# Reading a nanobody interface on a PIN domain

The starting design is a 119-residue nanobody that rests all three of its binding loops, the CDRs, against a PIN domain-containing protein from Pseudomonadota. Nothing here is measured: every structure and every change in binding is a model's prediction.

Target sequence: MRVILDTNILLSGLLSPCGLPARLIDAWLDRRFVLVSHPIQIDEFRTVSRRDKIRNLVRPSEAGRLVNQIAALAEMPSRLPQVQRSRDPRDDFLLALCEAGSADRLVTGDKDDLLSLRHHGASRIVTAATFAKEIDL

Starting design: QVQLAETGGGLVQPGGARTLSCAASESDLDIVAMGWYRQAPGKPRELVAEISLRDIIKYGDSLKGRFTISRDNAANTVNLQMNNLAPEDTALYYCNAAELYGTDLEEYWGQGTQVTVSS

Modelled complex:
Amino acid sequence: MRVILDTNILLSGLLSPCGLPARLIDAWLDRRFVLVSHPIQIDEFRTVSRRDKIRNLVRPSEAGRLVNQIAALAEMPSRLPQVQRSRDPRDDFLLALCEAGSADRLVTGDKDDLLSLRHHGASRIVTAATFAKEIDL
Amino acid sequence: QVQLAETGGGLVQPGGARTLSCAASESDLDIVAMGWYRQAPGKPRELVAEISLRDIIKYGDSLKGRFTISRDNAANTVNLQMNNLAPEDTALYYCNAAELYGTDLEEYWGQGTQVTVSS
């Protein structure tokens, strides 16, 4: 199963070690699914994790380790199609990544705009709770 | 909406000790940090201590190891042990919580509990 974890899921997993997002990251590292990502997402994650308020909530080594794990282990399609389906360009990036990476799931937090789409092509758009249940976590 | 309930304020003599406690209401989102700020009359609010879900602790510069913060993450409760209190520690102490919403932090504040250090 090929899965995109939205940046908010990655950030929640970094900040909250016992929550569902952290358990999904561990499931990925245990090879329960293939993570699809892109350098654009890694740059976004670096930016948000380094904001003054957020960077004080974790050790720099923990944030850097997750970045390095994604960069080393995730599948990264090189060319993204042009997608214009949502009001937020970052959401359109994730939908483009769904296409380029042949993702089965896009996992996101409480983004109503993404969740209301239900799917993008063959990719189902789901919450962390729904996906965790699908993989029997 | 996270609601914060502070307890433990009151009158204390110089050199005394006090423990403040704060409980956060349950939320659909993670409370990723909790802490304490204080405000003396005529002064800006300042950080006393903050603790994250990763147990990263930050203390205000003026406290010199007299205060210790701890957190019960399962109960969303934070405690502040204050030792060797002095008149300059007299202030309204506010509980603070940070909740992750998307990629942004939303901050919530308690009503405050007064600590008064007087001879």

Numbering runs sequentially along each chain, without an antibody scheme. Edited residues always belong to the binder, and the partners they touch belong to the target.

In CDR1, Asp30 hydrogen-bonds to target Ser16, while Val32 and Ala33 lean on target Leu57. In CDR2, Ser52 hydrogen-bonds to the backbone of that leucine, and Arg54 pairs with target Glu62. CDR3 lays Leu100 and Thr103 against target Leu11 and its surroundings, while Asp104 and Glu107 form salt bridges to target Arg51 and Lys53.

## The three loops and their footholds

Problem: Is a variant with Leu53 to Ile, Asp104 to Leu and Leu105 to Val likely to gain or lose affinity?

Solution: It is likely to lose a great deal, and the model cannot place it reliably. Leucine cannot replace Asp104's salt bridge to target Arg51, and valine has less reach toward target Lys53 and Ile54. Either could matter. The start remains the incumbent, the best design so far, on which each variant is built.

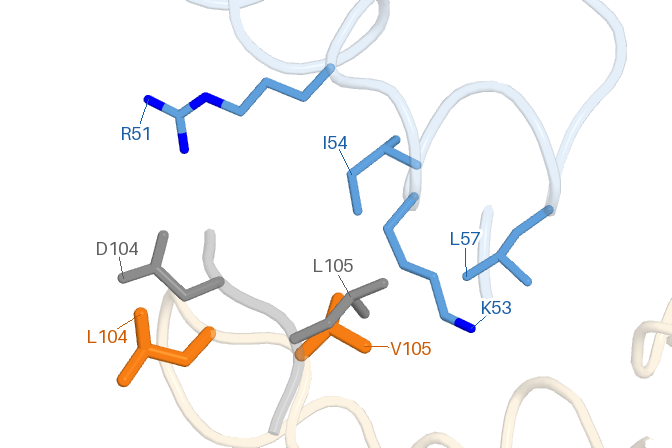
Leu105 to Val and Asp104 to Leu near target Arg51, Lys53 and Ile54, with old side chains gray, new ones orange and target residues blue. Only one of the repeated predictions is pictured each time, with dashes for its possible hydrogen bonds; the text goes by what most predictions agree on, which may be fewer bonds.

Problem: Would you expect Asp30 to Pro, Arg54 to Trp and Thr103 to Leu to loosen the binder's hold?

Solution: No, the predicted hold tightens. Trp54 gives up the salt bridge but keeps a hydrogen bond to the target's Leu14 backbone, spreading its ring over Pro17, Val58, Arg59 and Glu62. Leu103 retains threonine's contacts and also reaches target Glu44. Pro30 loses the hydrogen bond to Ser16. Broader packing plausibly outweighs the lost polar bonds, though no single edit can claim the credit. All three carry forward.

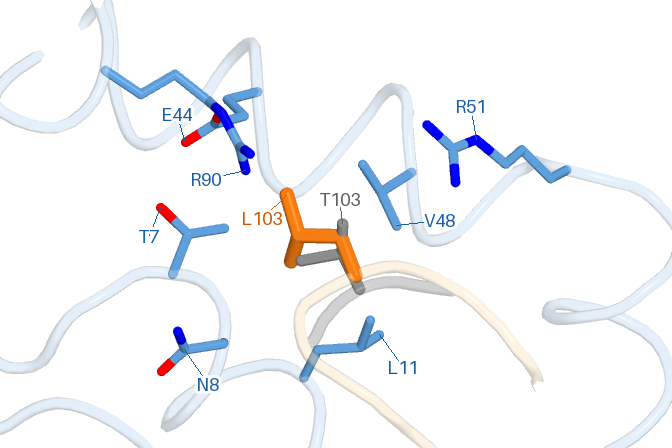
Thr103 to Leu among target Thr7, Asn8, Leu11, Glu44 and Val48.

Problem: Where does a variant with Ser52 to Tyr, Ile56 to Tyr and Leu100 to Phe stand relative to the incumbent?

Solution: Far behind in predicted binding, with no dependable pose. Ser52 and Ile56 lie against target Leu57, and Leu100 against Leu11, Ser12 and Leu15. Three aromatic rings may be more than these occupied spaces can accept.

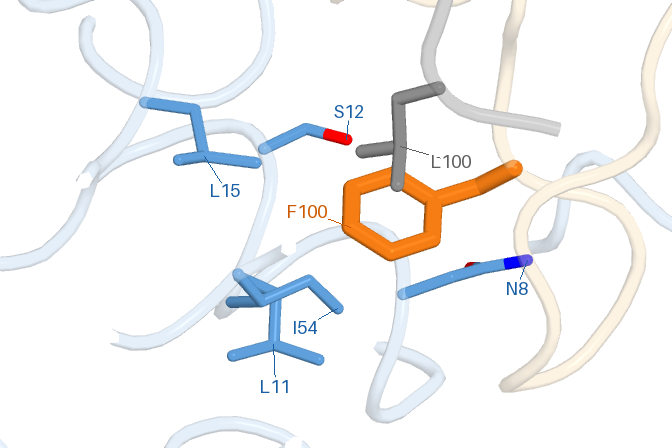
Leu100 to Phe beside target Leu11, Ser12 and Leu15.

Problem: Do Leu53 to Trp, Trp54 to Thr and Gly102 to Trp bring about stronger binding?

Solution: No, modelled binding weakens. Trp53 only grazes the target, and Thr54 bonds to the backbone of Leu57 instead of Leu14. Trp102 reaches target Lys111, but binder Asp104 loses its salt bridge. The new rings apparently do not repay these losses.

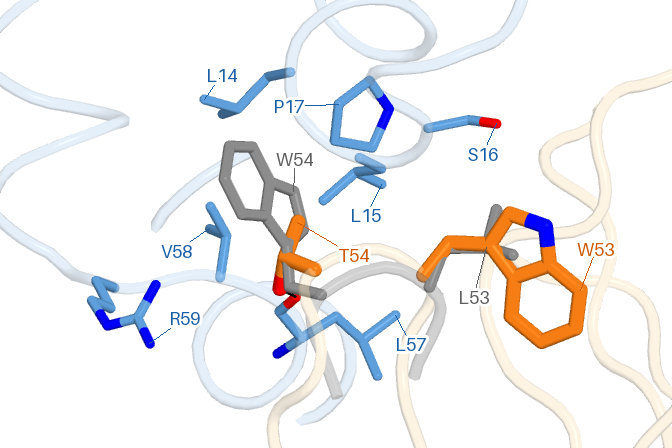
Trp54 to Thr and Leu53 to Trp near target Leu15, Pro17 and Val58.

Problem: Do Leu29 to Tyr, Leu53 to Pro and Leu105 to Ile make this a better binder?

Solution: No, a worse one is predicted. Tyr29 only brushes the target, Pro53 shifts from Ser16 to Pro17, and Ile105 keeps leucine's partners. Binder Trp54 loses touch with target Arg59, but such small changes offer no clear explanation.

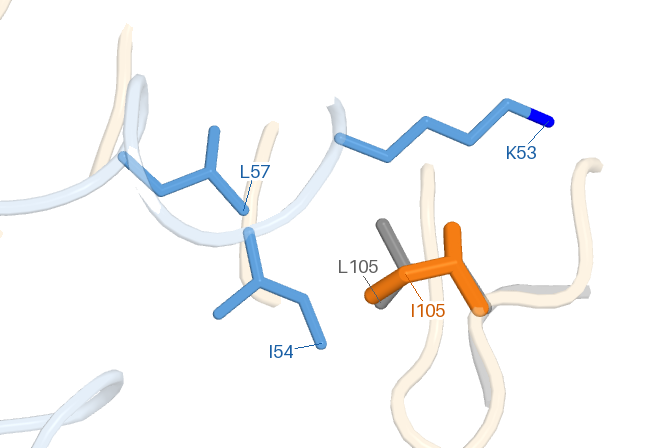
Leu105 to Ile beside target Lys53, Ile54 and Leu57.

Problem: Can you tell whether Asp28 to Glu, Glu50 to Pro and Ser52 to Ile improve affinity?

Solution: Computed affinity drops sharply, and no convincing complex forms. Isoleucine lacks the hydroxyl with which serine can bond to the target's Leu57 backbone, and proline may distort the strand leading into CDR2. Asp28 has no steady contact to lose.

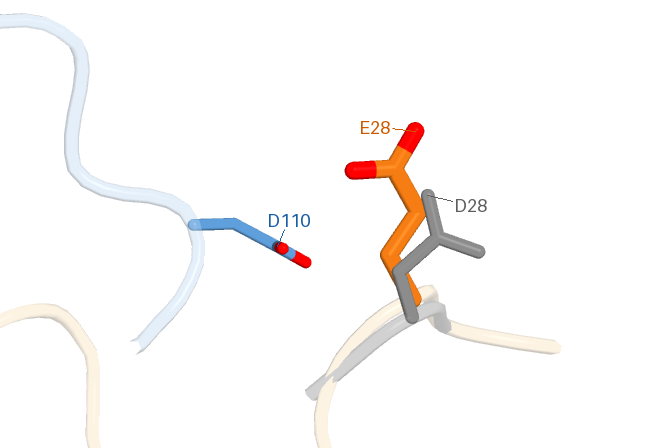
Asp28 to Glu near target Asp110, with the variant laid onto the earlier design's pose.

Problem: Is a variant with Pro30 to Lys, Ile56 to Gln and Gly102 to Asn likely to gain or lose affinity?

Solution: It is likely to lose heavily, and its placement is uncertain. Of the replaced residues, only Ile56 packs appreciably, against target Leu57, Val58 and Arg59. A polar amide may suit that largely greasy patch poorly.

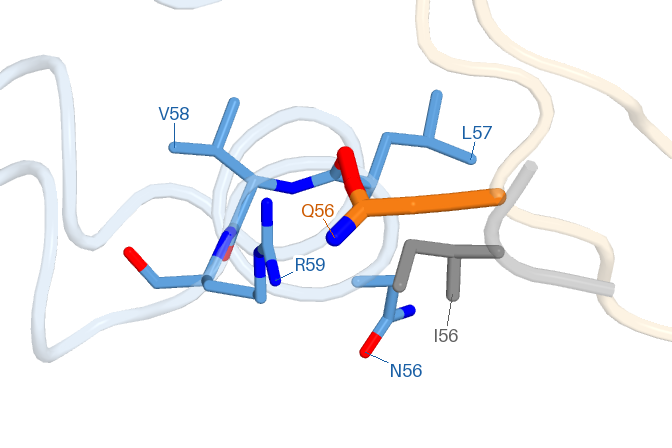
Ile56 to Gln beside target Leu57, Val58 and Arg59.

## CDR2 and the target's acidic loop

Problem: Would you expect Trp54 to His, Gly102 to Gln and Asp104 to Gln to loosen the hold?

Solution: Yes, the predicted hold loosens greatly. His54 adds a hydrogen bond to target Arg59, and Gln102 one to Asp110. However, neutral Gln104 forfeits the Arg51 salt bridge, and binder Ser52 loses its backbone partner. New hydrogen bonds need not be a net gain, since polar groups must shed water to form them.

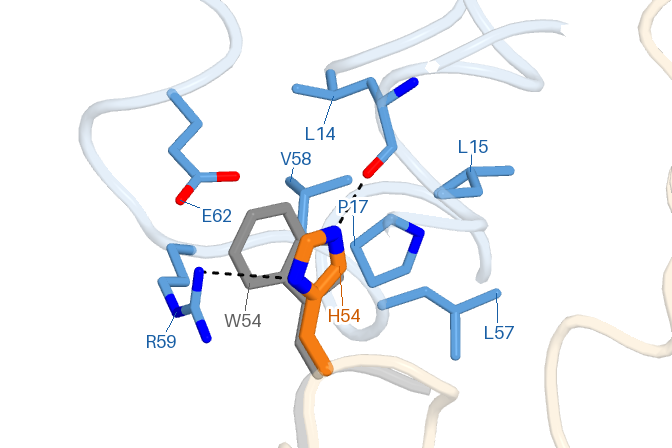
Trp54 to His among target Leu14, Pro17, Arg59 and Glu62.

Problem: Where does a variant with Leu53 to Ala, Asp55 to Gly and Gly102 to Lys stand against the incumbent?

Solution: Ahead in predicted binding. Where glycine hardly meets the target, Lys102 lies along Asp110, forms a salt bridge with Asp113 and bonds through its backbone to Asn8. A positive charge plausibly suits this acidic loop, although the edits are not tested separately. Ala53 still touches target Ser16, and Gly55 has no steady partner. Binder Pro30 and Trp54 gain packing while Val32 and Leu100 lose some. All three edits join the incumbent.

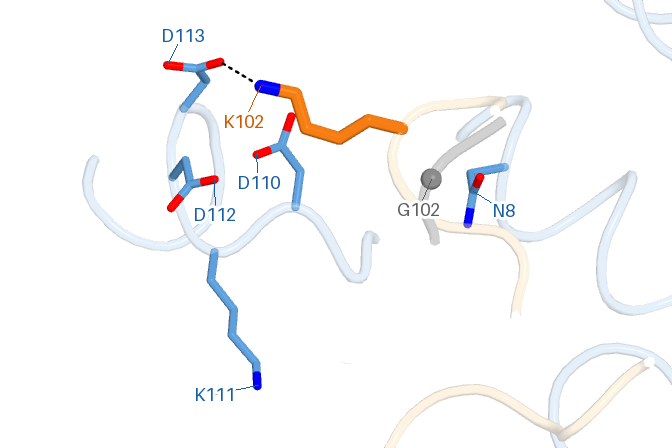
Gly102 to Lys beside target Asn8, Asp110 and Asp113.

Problem: Do Leu29 to Arg, Ala53 to Ile and Ile56 to Val bring about stronger binding?

Solution: No, modelled binding is much weaker. Arg29 gains a salt bridge to target Asp110, and both CDR2 edits broaden their contacts. Meanwhile, binder Pro30 leaves target Ser12 and Pro21, and Trp54 leaves Leu15. This mixed exchange does not explain so large a drop.

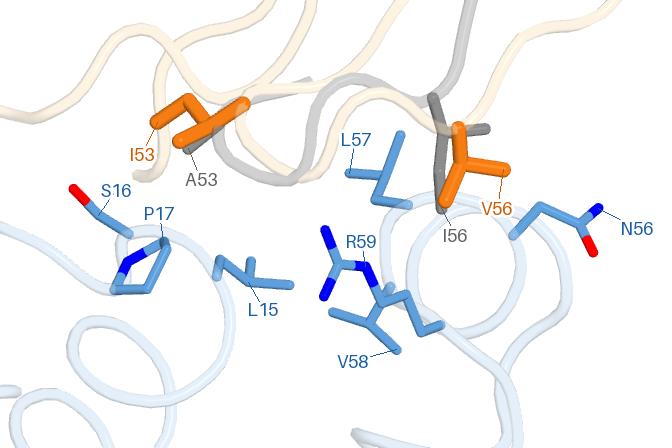
Ile56 to Val and Ala53 to Ile near target Ser16, Pro17, Leu57 and Val58.

## CDR3 and the target's helices

Problem: Do Ala53 to Pro, Ile56 to Val and Leu103 to Ala make this a better binder?

Solution: No, the model predicts a far worse one. Ala103 no longer reaches target Val48 and loses the backbone bond to Arg51, probably leaving its site underfilled. Pro53 stays on Ser16, Val56 trades Val58 for Leu57, and binder Ser52 loses its hydrogen bond, so CDR2 may share the blame.

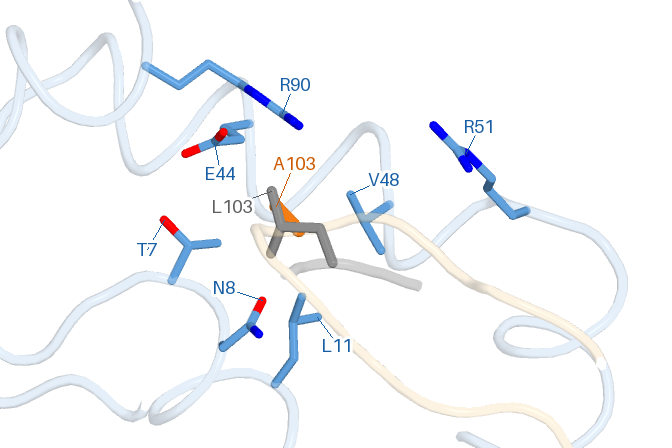
Leu103 to Ala among target Thr7, Glu44, Val48 and Arg51.

Problem: Can you tell whether Asp28 to Asn, Ala53 to Tyr and Leu103 to Arg improve affinity?

Solution: Expected affinity falls steeply, with no trustworthy pose. Target Glu44 might seem to invite arginine, but Leu103's site also includes nonpolar Val48 and positive Arg51. Tyrosine could also crowd target Ser16.

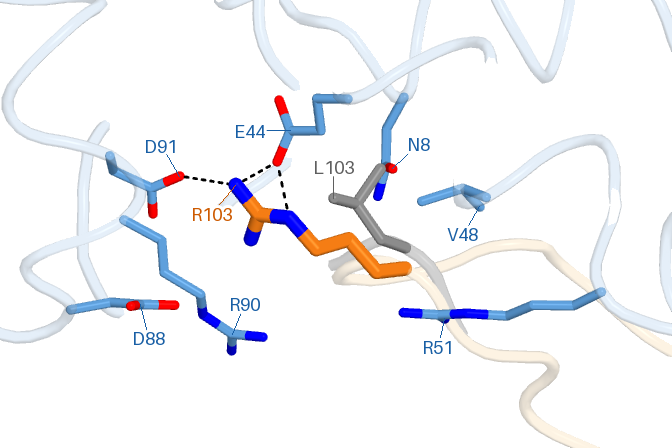
Leu103 to Arg near target Glu44, Val48, Arg51 and Arg90.

Problem: Is a variant with Ser52 to Asp, Tyr101 to Glu and Leu105 to Phe likely to gain or lose affinity?

Solution: A large loss is likely, and the model finds no settled arrangement. In the incumbent, Tyr101 rests on target Asp110 and hydrogen-bonds to Asp112 and the Lys111 backbone. Glutamate there would face like charges, while Asp52 would press a charge against target Leu57.

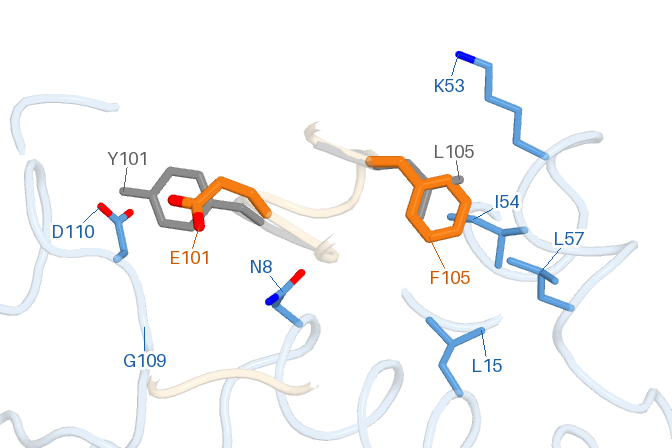
Leu105 to Phe and Tyr101 to Glu near target Lys53, Ile54 and Asp110.

Problem: Would you expect Ser52 to Leu, Tyr101 to Ala and Leu105 to Met to loosen the hold?

Solution: Yes, the predicted hold is far looser, again without a reliable pose. These edits add no charge, so repulsion cannot explain both results at these positions. Losing the bonds of Ser52 and Tyr101, or Leu105's fit against target Lys53, Ile54 and Leu57, could.

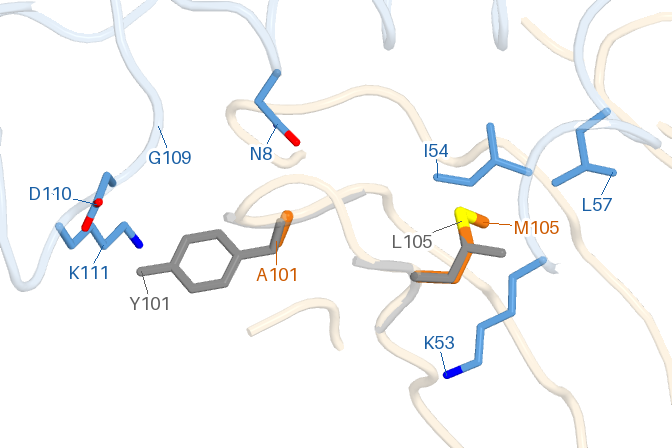
Tyr101 to Ala and Leu105 to Met near target Ile54, Leu57, Asp110 and Lys111.

Problem: Where does a variant with Ala53 to Thr, Leu100 to Arg and Leu105 to Ile stand against the incumbent?

Solution: Far behind in predicted binding, and in a different pose. Arg100 pairs with the target's Asp26 and Asp30, while Thr53 and Ile105 make little contact. The original site beside target Leu11 may not tolerate a charge in place of Leu100.

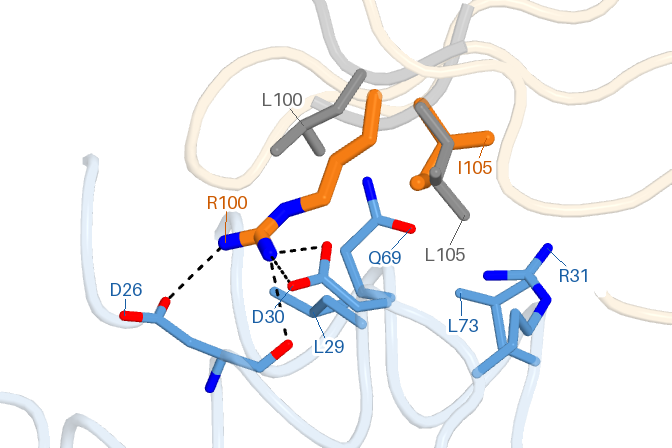
Leu100 to Arg and Leu105 to Ile near target Asp26, Leu29 and Asp30, with the old binder laid onto the new pose.

Problem: Do Trp54 to Met, Tyr101 to His and Leu103 to Gln bring about stronger binding?

Solution: No, computed binding weakens greatly. Gln103 hydrogen-bonds to target Glu44, but Met54 cannot donate tryptophan's bond to the Leu14 backbone, and His101 finds no lasting partner. Binder Pro30 also loses its packing. Several anchors seem to weaken together.

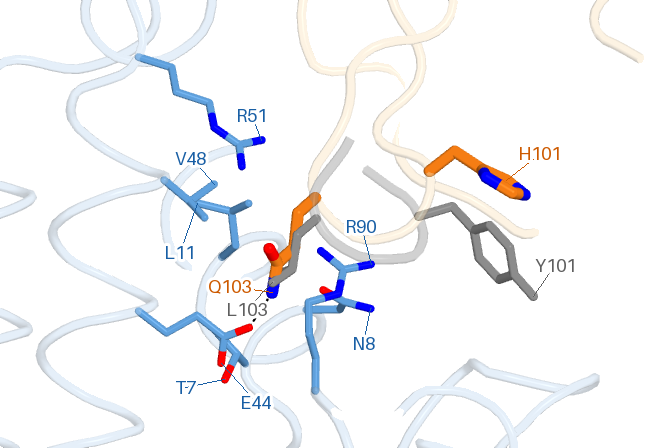
Leu103 to Gln and Tyr101 to His, with target Asn8, Glu44 and Val48.

Problem: Do Leu29 to Ser, Ala53 to Ile and Leu103 to Asn make this a better binder?

Solution: No, a much worse one is predicted, and the contacts do not readily say why. Asn103 keeps much of leucine's packing and hydrogen-bonds to target Glu44, while Ile53 adds Pro17. Ser29 has no steady contact, and binder Pro30 leaves target Pro21. The cost of burying an amide is one possibility.

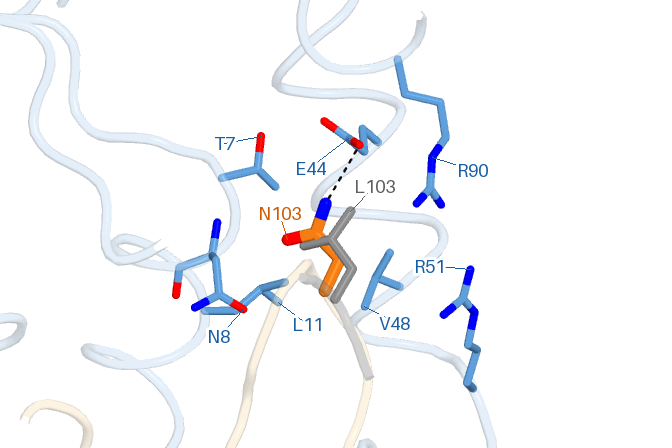
Leu103 to Asn among target Thr7, Asn8, Glu44 and Val48.

Problem: Can you tell whether Ser52 to Val, Lys102 to Arg and Leu105 to Ile improve affinity?

Solution: Predicted affinity drops a long way. Arg102 forms salt bridges with target Asp88, Asp110 and Asp113, but Val52 loses the bond to the Leu57 backbone, and Ile105 retains only Ile54. Binder Trp54 and Ile56 also shed packing. The added charge pairing apparently cannot compensate.

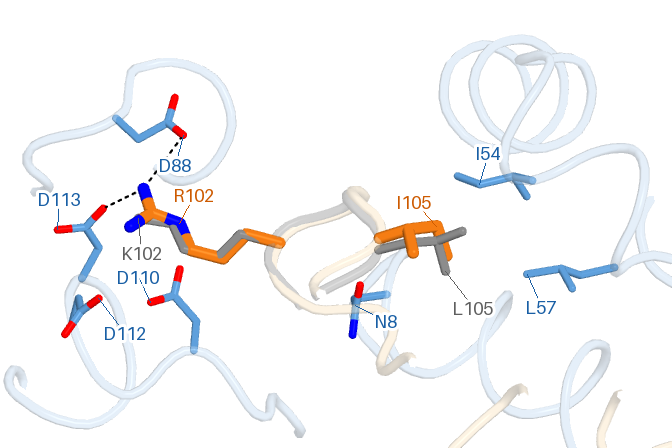
Lys102 to Arg and Leu105 to Ile near target Ile54, Asp88, Asp110 and Asp113.

## The whole interface

The best design carries Asp30 to Pro, Leu53 to Ala, Arg54 to Trp, Asp55 to Gly, Gly102 to Lys and Thr103 to Leu. It is predicted to bind far better than the start, with a confidently modelled interface.

Final design: QVQLAETGGGLVQPGGARTLSCAASESDLPIVAMGWYRQAPGKPRELVAEISAWGIIKYGDSLKGRFTISRDNAANTVNLQMNNLAPEDTALYYCNAAELYKLDLEEYWGQGTQVTVSS

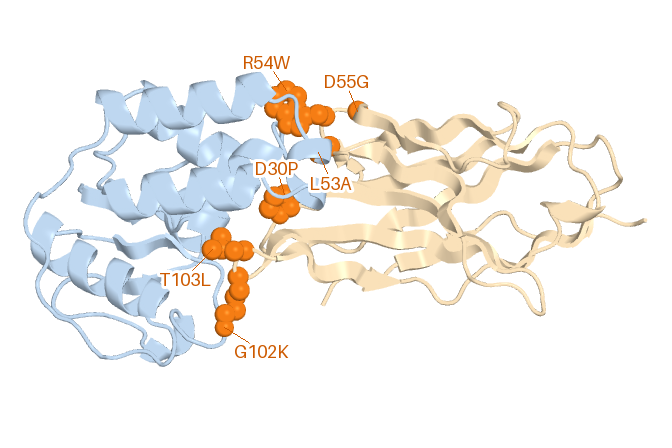
The final complex, with the target pale blue, the binder pale orange and side chains that differ from the start as orange spheres.

Because edits always arrive together, preferences at single positions are inferences. In CDR1 and CDR2, the predictions favor Pro30 against target Ser12, Ser16 and Pro21, a small hydroxyl at 52 for the Leu57 backbone, and a compact alanine at 53. They favor tryptophan at 54, which both packs broadly and donates a hydrogen bond, and nonpolar Ile56 beside target Val58.

In CDR3, they favor leucines at 100, 103 and 105 against the target's helices, Tyr101 and positive Lys102 at its acidic loop, and negative Asp104 opposite its Arg51.

The predictions disfavor variants that replace Ser52, put charge at 100, shrink Leu103 or make it polar, or give up Trp54, Tyr101 or Asp104. Extra salt bridges and hydrogen bonds are no guarantee of better predicted binding when the existing fit is disturbed.